# Fitting a minibinder to segregation and condensation protein B

The binding site on segregation and condensation protein B from Chloroflexota poses a mixed chemical problem. Aliphatic and aromatic side chains lie among charged residues and exposed backbone groups, so a binder must cover nonpolar surface while leaving polar atoms with a partner or access to water. The structures and binding effects described here all come from computation rather than experiment.

Target sequence: MEILARIEALLFVSAGPISIQQLASALEISARELEQAIQQLDAQYQDRGLRLQKSTAGYQLVSAPEAAKDIERFLGLEEITQLSRAGLEVLAIIAYQQPITRPLVDSVRGVNSDSVLRTLLRHGLIEEVGRSEGPGRPFLYTTTTDFLSYFGLGSLQDLPPLQIDSEGALSQKPDPEIHREVATLDE

Starting binder sequence: SIPPIDARVQGLLDRMKRVTKRRARRLRAAGDAEGAREAAKQYFLAELLEAEYFGLPPPPYRAEV

Structure prediction before any mutation:
Amino acid sequence: MEILARIEALLFVSAGPISIQQLASALEISARELEQAIQQLDAQYQDRGLRLQKSTAGYQLVSAPEAAKDIERFLGLEEITQLSRAGLEVLAIIAYQQPITRPLVDSVRGVNSDSVLRTLLRHGLIEEVGRSEGPGRPFLYTTTTDFLSYFGLGSLQDLPPLQIDSEGALSQKPDPEIHREVATLDE
Amino acid sequence: SIPPIDARVQGLLDRMKRVTKRRARRLRAAGDAEGAREAAKQYFLAELLEAEYFGLPPPPYRAEV
Repeated sequence: MEILARIEALLFVSAGPISIQQLASALEISARELEQAIQQLDAQYQDRGLRLQKSTAGYQLVSAPEAAKDIERFLGLEEITQLSRAGLEVLAIIAYQQPITRPLVDSVRGVNSDSVLRTLLRHGLIEEVGRSEGPGRPFLYTTTTDFLSYFGLGSLQDLPPLQIDSEGALSQKPDPEIHREVATLDE
Repeated sequence: SIPPIDARVQGLLDRMKRVTKRRARRLRAAGDAEGAREAAKQYFLAELLEAEYFGLPPPPYRAEV
């Protein structure tokens, strides 16, 4: 079997990246020979549905970036990836500042968010959870359990802390990081 | 001032990537291939959202993250 095919077989069998050392050892060739063969193999993938990805951990077969739309559709991800830039902005504002009203979201964005909020409500990513005491008594919004599920988060504590400047400059005082060591989440 | 909106989006997506990658690896190590595949899907979702929001090239899919 040709060396390129043997490398490809090992990359296919591996669940993740394989180091140059592991590949060279398994194929009983030098690292120099392996690197030359990898360059040839990489060139063969130029127009295919697979690519050879290098990282600090080694080499891995991945899908071609040009196939991303097909894979997105195949995996059923289109509903969420159809969120506009504005949709993701509003979702991020709510995720960090919930419970929050539309006027406050608009204030943060500098533009009207009414249609974006309706879209997020329709997707089930946010919900109305009461009314503010402010003028007009606008609804308060929060993220939902479905938001956590779609984004793979175990809880709201999985979100990184929001840094509030001091009106916000006070957000820049040194973080007492000596107390953060217990906040590592393992999913 | 209030942190930039882009920084909040990046923080959300970075956390999503970190949490889902860690879960995928843990579930695979425990022999839960179905759960690991679901977490890898969510990792890819985070990369797709990131690429669209920040105007980056589309990401490759990795069966094992």

The 65-residue binder meets the target with two helices and a tail. Helix 1 runs from target R85 and E89 past Y96 to F151 and D158. Helix 2 covers target I71, L75, L77 and I80, and the tail follows the strand containing target V62 and S63. Each variant is made from the best design so far, called the parent, and compared with it.

## 1. R62K

R62K, in the binder's tail, is level with the parent by the score. Arginine rests against target Q60 and V62, whereas lysine keeps the V62 contact and hydrogen-bonds to target Q53. Both offer a long stem with a positive tip, which may make them interchangeable here. The parent keeps arginine.

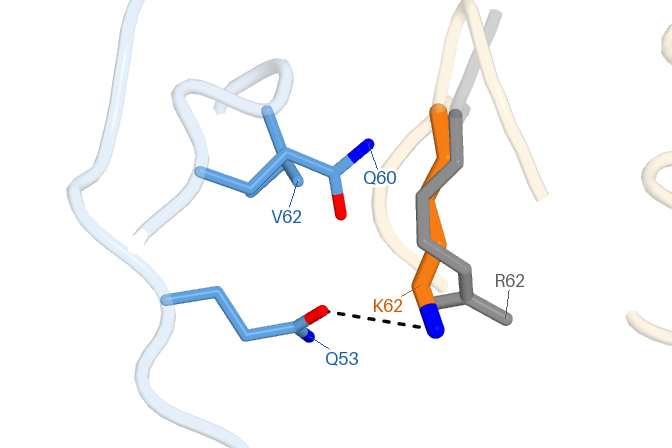
R62K beside target Q53, Q60 and V62, with the old side chain gray, the new one orange and target residues blue. Here and below, any dashes link polar atoms that lie close in one sampled model; the text counts only contacts that most of the models share.

## 2. R15V

The score does not separate R15V, in helix 1, from the parent. Arginine forms a salt bridge with target D158, hydrogen-bonds to its backbone and touches P160. Valine instead lies against target L153, L159 and P160. Nonpolar contact appears to compensate for the lost polar bonds, and the mutation is not kept.

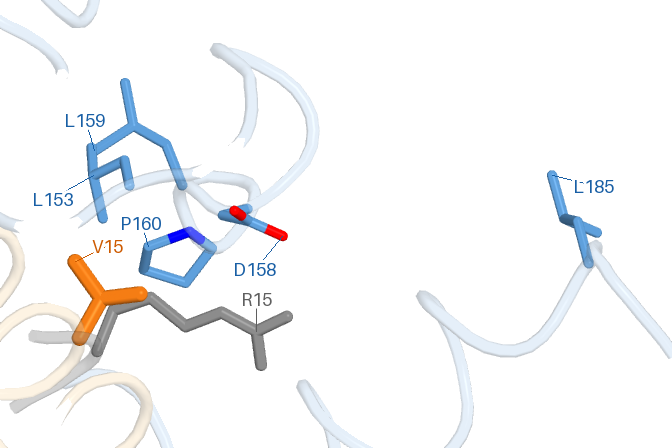
R15V with target L153, D158, L159 and P160.

## 3. P3Q

P3Q, at the start of helix 1, leaves the score about where it was. Proline touches target L162, while glutamine finds no lasting partner. This suggests that the proline contact contributes little, and the parent is unchanged.

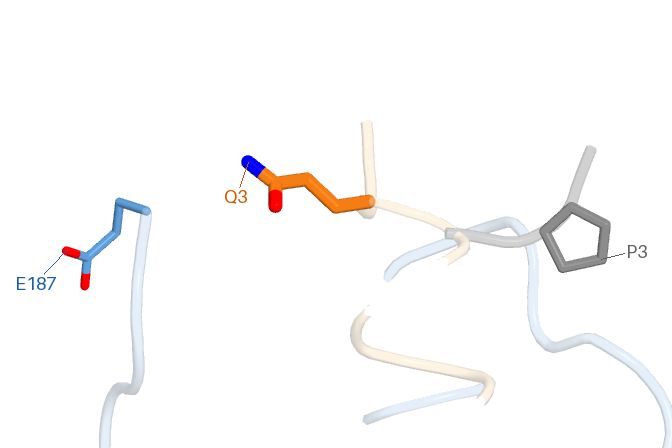
P3Q and target E187, with the old binder superimposed on the new pose.

## 4. R26H

Farther along helix 1, R26H is also neutral by the score. Neither arginine nor histidine holds a steady contact with the target, so the change in size and charge probably matters little to the interface. Arginine stays.

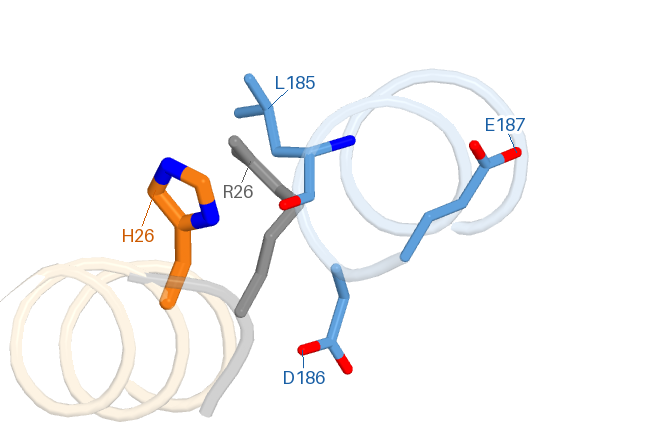
R26H shown with target L185, D186 and E187.

## 5. L49K

L49K, in helix 2, is inferior by the score. Leucine sits against target I80 and F151, both nonpolar. Lysine leaves them to touch target T81 and hydrogen-bond to the backbone of L83. The new bond probably cannot repay the loss of hydrophobic packing and the cost of bringing a charge into greasy surroundings. Leucine is retained.

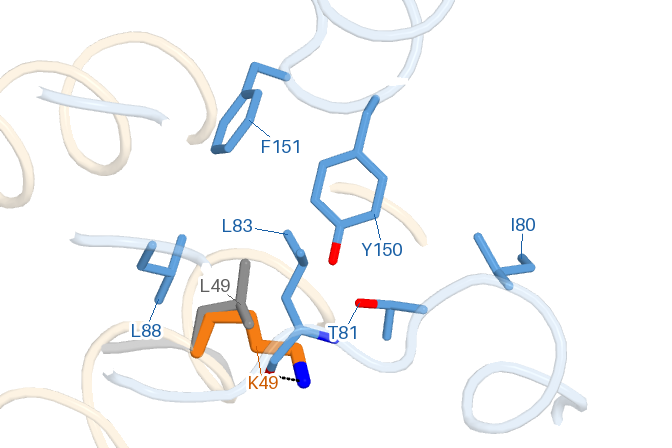
L49K among target I80, T81, L83 and F151.

## 6. M16W

By the score, M16W in helix 1 is inferior to the parent. Methionine touches target F151, while tryptophan contacts both Y150 and F151 and hydrogen-bonds to their backbone. These added contacts do not explain the decline, though a rigid indole may be harder to accommodate than flexible methionine. The mutation is dropped.

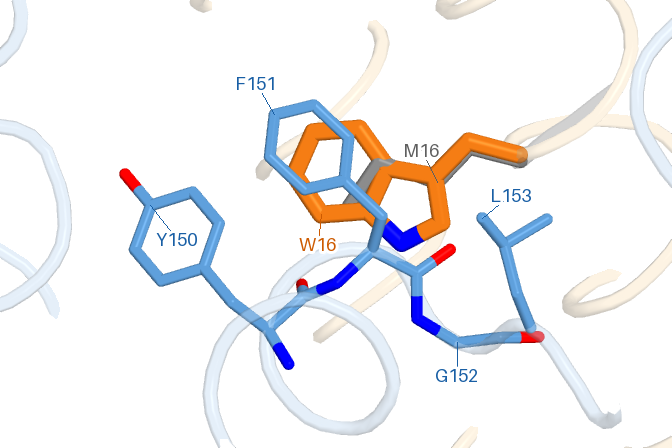
M16W beside target Y150, F151, G152 and L153.

## 7. D6E/R15A

D6E/R15A, a pair of mutations in helix 1, is superior by the score and becomes the parent. Binder D6 forms a salt bridge with target R85 but lies near the like charge of target E89. Glutamate keeps the bridge without that close approach. At binder position 15, alanine gives up arginine's bonds to target D158 and touches L159.

The pose also shifts: binder P4 reaches target L170, binder R8 bonds to the backbone of target G168, and binder I5 leaves target I93. Relief of charge repulsion is a plausible contributor, but neither mutation is tested alone, so the credit belongs to the pair.

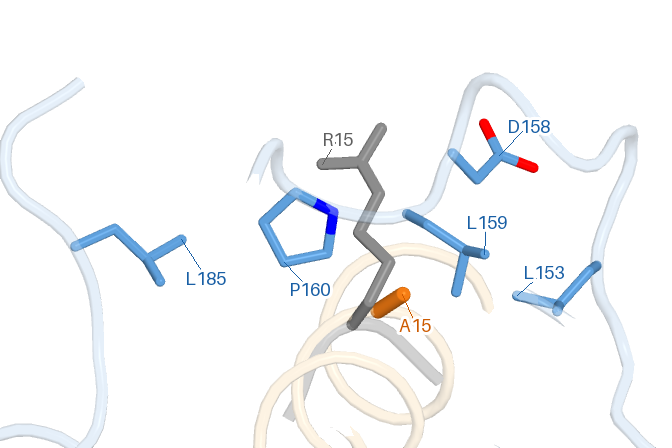
The R15A mutation with target L153, D158, L159 and P160.

## 8. V9W

V9W, in helix 1, is far inferior by the score. Valine fits against target L88 and E89. Tryptophan contacts target L88 and A92, and binder Y53 loses its own contact with that leucine. The large ring likely crowds a spot where both binder helices meet the same target helix. The parent keeps valine.

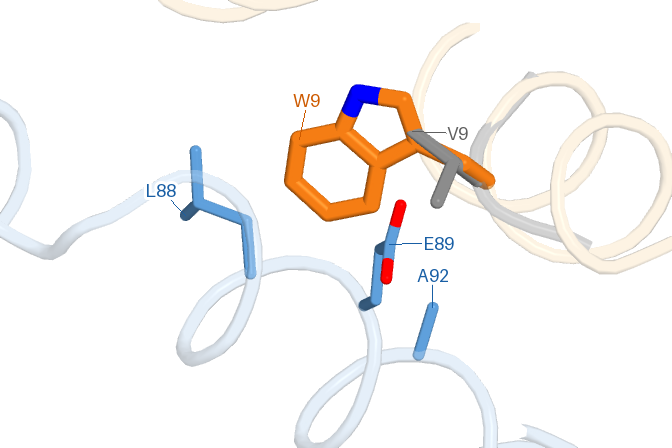
V9W against target L88, E89 and A92.

## 9. A7Y

A7Y, also in helix 1, makes no clear difference to the score. Alanine only grazes target L162 and L170, whereas tyrosine reaches target Q172 and P174 and hydrogen-bonds to the backbone of K173. Meanwhile, binder E6 loses its salt bridge with target R85. These changes may offset each other, or each may be minor. Tyrosine is not carried forward.

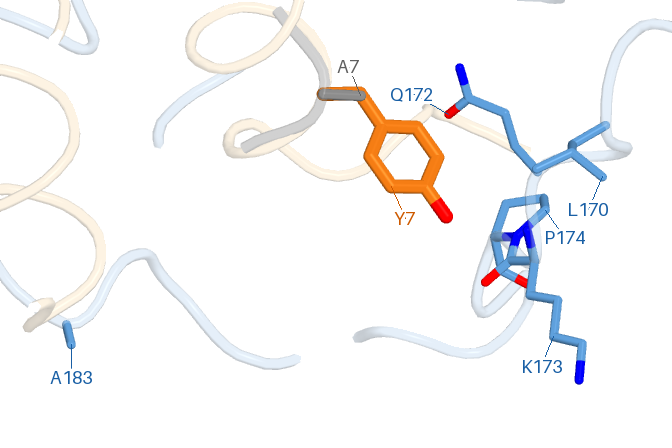
A7Y with target L170, Q172, K173 and P174.

## 10. S1E

At the binder's N-terminus, S1E roughly ties with the parent by the score. Serine brushes target Q172, and glutamate makes no persistent contact. The added charge presumably stays in water, and serine remains.

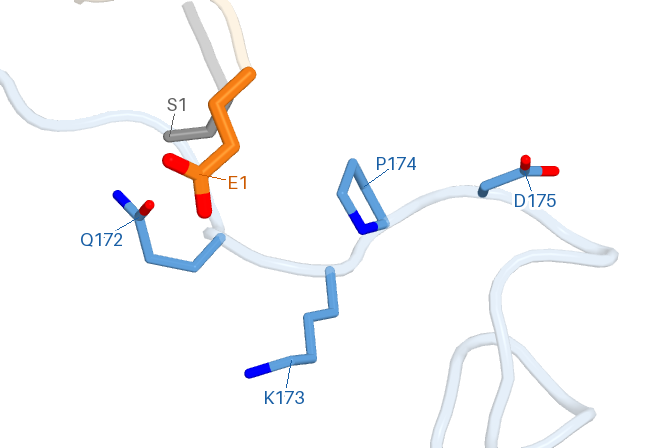
S1E shown with target Q172, K173, P174 and D175.

## 11. R8L

R8L, in helix 1, proves superior by the score. Arginine lies along target A92, I93, Y96 and L162, hydrogen-bonding to Q97 and the backbone of G168. Leucine gives up those bonds but still nestles against target I93, Y96 and L162.

This largely hydrophobic patch probably suits a side chain that covers it without having to strip water from a charged group. Hydrogen bonds do not always repay that cost. R8L joins D6E/R15A in the parent.

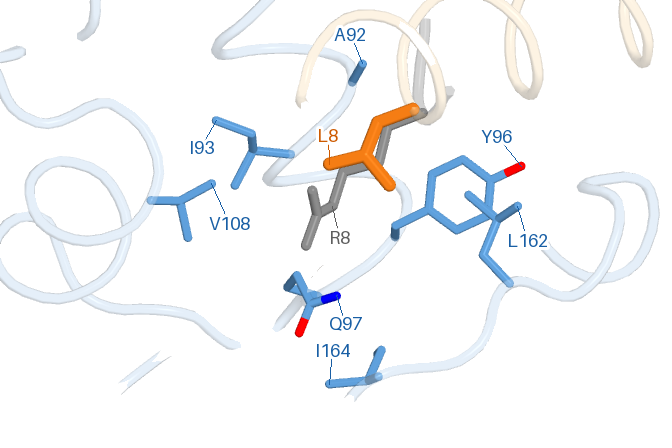
R8L among target A92, I93, Y96, Q97, L162 and I164.

## 12. S1V

With S1V at the N-terminus, the score is essentially unchanged. In this parent serine has no stable target partner, and valine gains none. A hydrophobic group seems to offer little without a surface to cover, and the mutation is left behind.

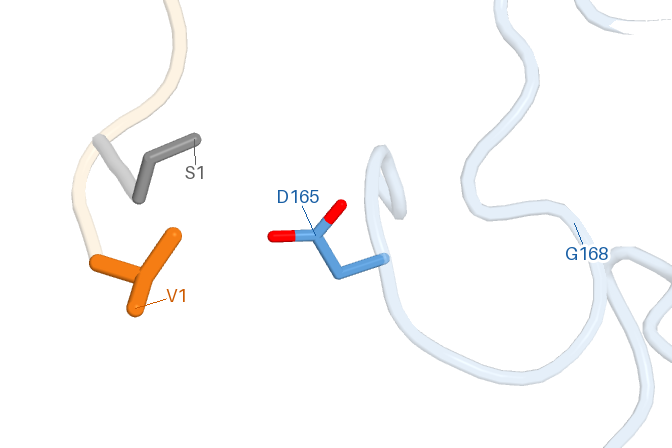
S1V shown with target D165 and G168.

## 13. R62L

The tail mutation R62L gives a variant that is inferior by the score. Both side chains touch target V62, but elsewhere binder L49 loses target I80 and binder E6 loses its bridge to target R85. The local contact does not explain the result. Those distant losses may contribute, or leucine may suit the nearby target glutamines Q53 and Q60 poorly. Arginine is retained.

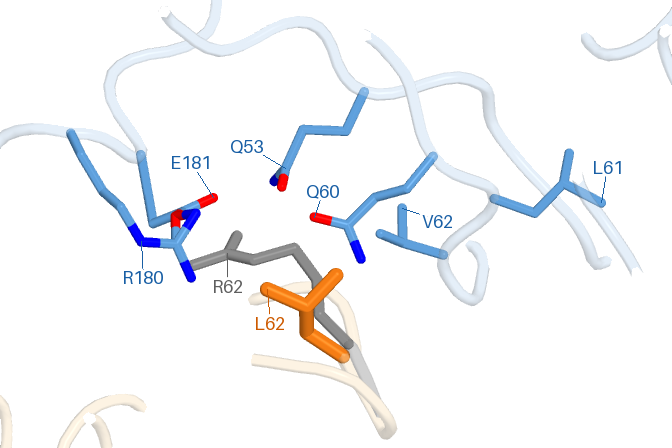
R62L beside target Q53, Q60, L61 and V62.

## 14. E64A

Near the end of the tail, E64A is on a par with the parent by the score. Alanine loses glutamate's contact with target G16 but still touches A15, and its backbone still hydrogen-bonds to target Q60. The carboxylate therefore looks dispensable, although the parent keeps it.

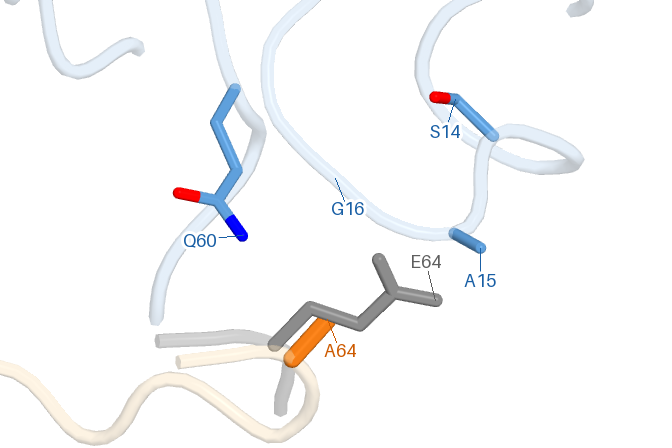
E64A with target S14, A15, G16 and Q60.

## 15. R62S

R62S in the tail is neither superior nor inferior by the score. Serine exchanges arginine's contact with target V62 for a hydrogen bond to target Q60. With lysine also tolerated and leucine disfavored, polarity may matter more here than length or charge. The parent stays as it is.

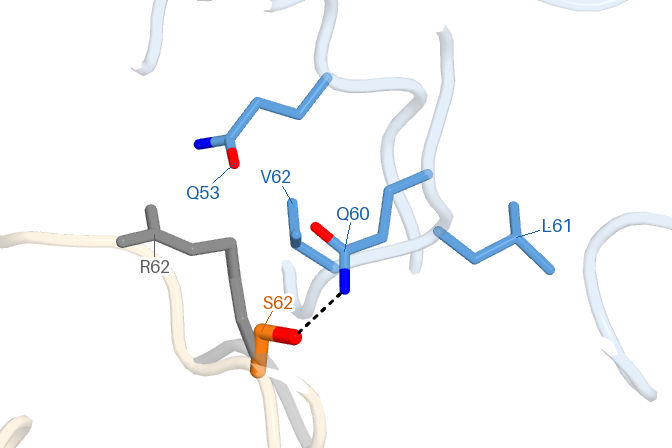
R62S beside target Q53, Q60, L61 and V62.

## 16. I2N

I2N, just ahead of helix 1, comes out superior by the score. Isoleucine leans on target V108, which asparagine scarcely reaches. Nearby, however, binder I5 regains target I93, binder A7 meets target L170, and the backbone of binder L8 hydrogen-bonds to target Y96. The benefit may be indirect, with a looser N-terminus letting the helix settle more closely. I2N is carried forward.

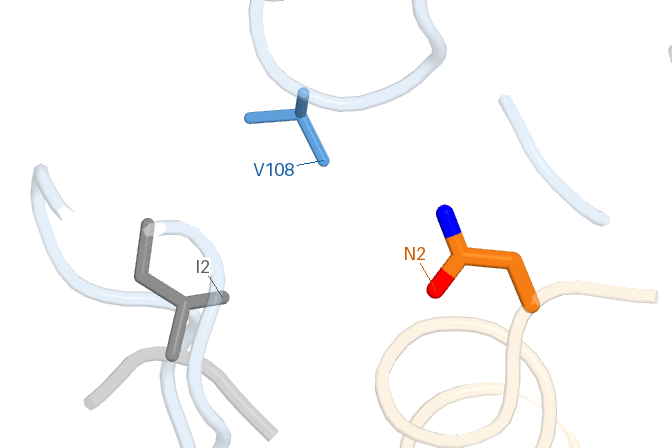
I2N and target V108, with the old binder superimposed on the new pose.

## 17. E64D

Shortening a tail side chain with E64D has no appreciable effect on the score. Glutamate touches target A15 and G16 and bonds through its backbone to target Q60. Aspartate keeps the A15 contact and hydrogen-bonds to the backbone of target G16 instead. The exchange appears even, and glutamate stays.

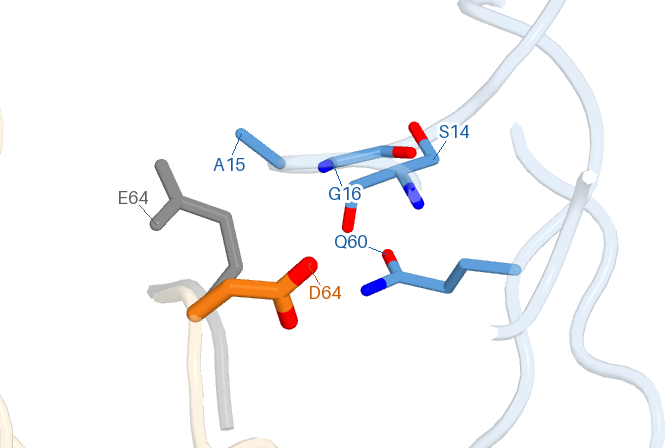
E64D with target S14, A15, G16 and Q60.

## 18. L12G

L12G, in the middle of helix 1, is comparable to the parent by the score. Leucine contacts target A92, F151 and L159, while glycine retains only the backbone hydrogen bond to target Y96. Binder M16 takes over from binder V19 against target L153. Losing so much packing, with a residue that tends to destabilize helices, would normally be costly, and the contacts do not explain the tolerance. Leucine is kept.

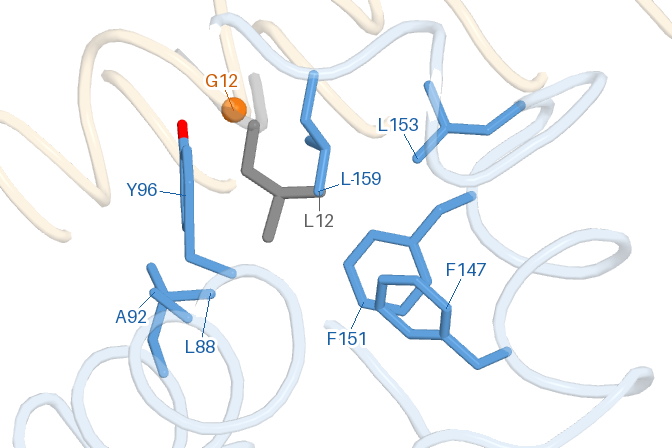
L12G among target A92, Y96, F151, L153 and L159.

## The resulting design

The best design is I2N/D6E/R8L/R15A. It is far superior to the starting binder by the score, and its interface is predicted with confidence.

Final sequence: SNPPIEALVQGLLDAMKRVTKRRARRLRAAGDAEGAREAAKQYFLAELLEAEYFGLPPPPYRAEV

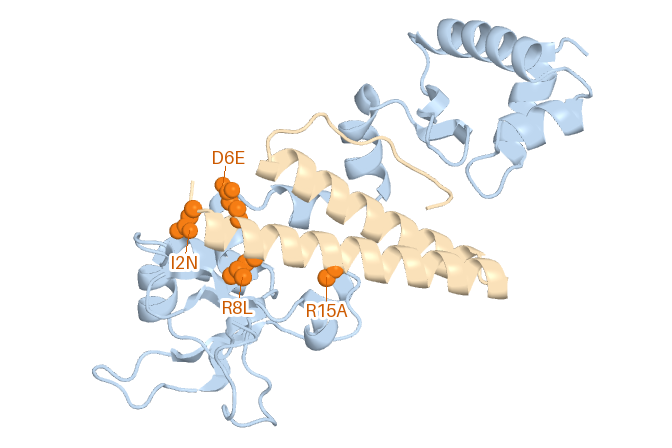
The final complex, with the target pale blue, the binder pale orange and the side chains of I2N/D6E/R8L/R15A as orange spheres.

## What this target wants from a binder

The predictions favor nonpolar side chains of moderate size at the center of the interface: leucine at binder position 8 against target I93, Y96 and L162, valine at 9 against target L88, methionine at 16 against target F151, and leucine at 49 against target I80 and F151. Binder I5, F44, L45, Y53 and Y61 also carry the modelled interface, though no variant tests them.

Around this center, the predictions favor asparagine over isoleucine at binder position 2, and glutamate at 6, facing target R85, together with alanine at 15. Binder position 62 accepts long or short polar residues. Positions 1, 3, 7, 26 and 64 tolerate the substitutions tried, as does position 12 despite its packing.

For predicted binding, the choices to avoid are tryptophan at binder position 16 and especially at 9, lysine at 49, and leucine at 62. Matching a side chain's size and polarity to its surroundings appears to count for more than adding hydrogen bonds.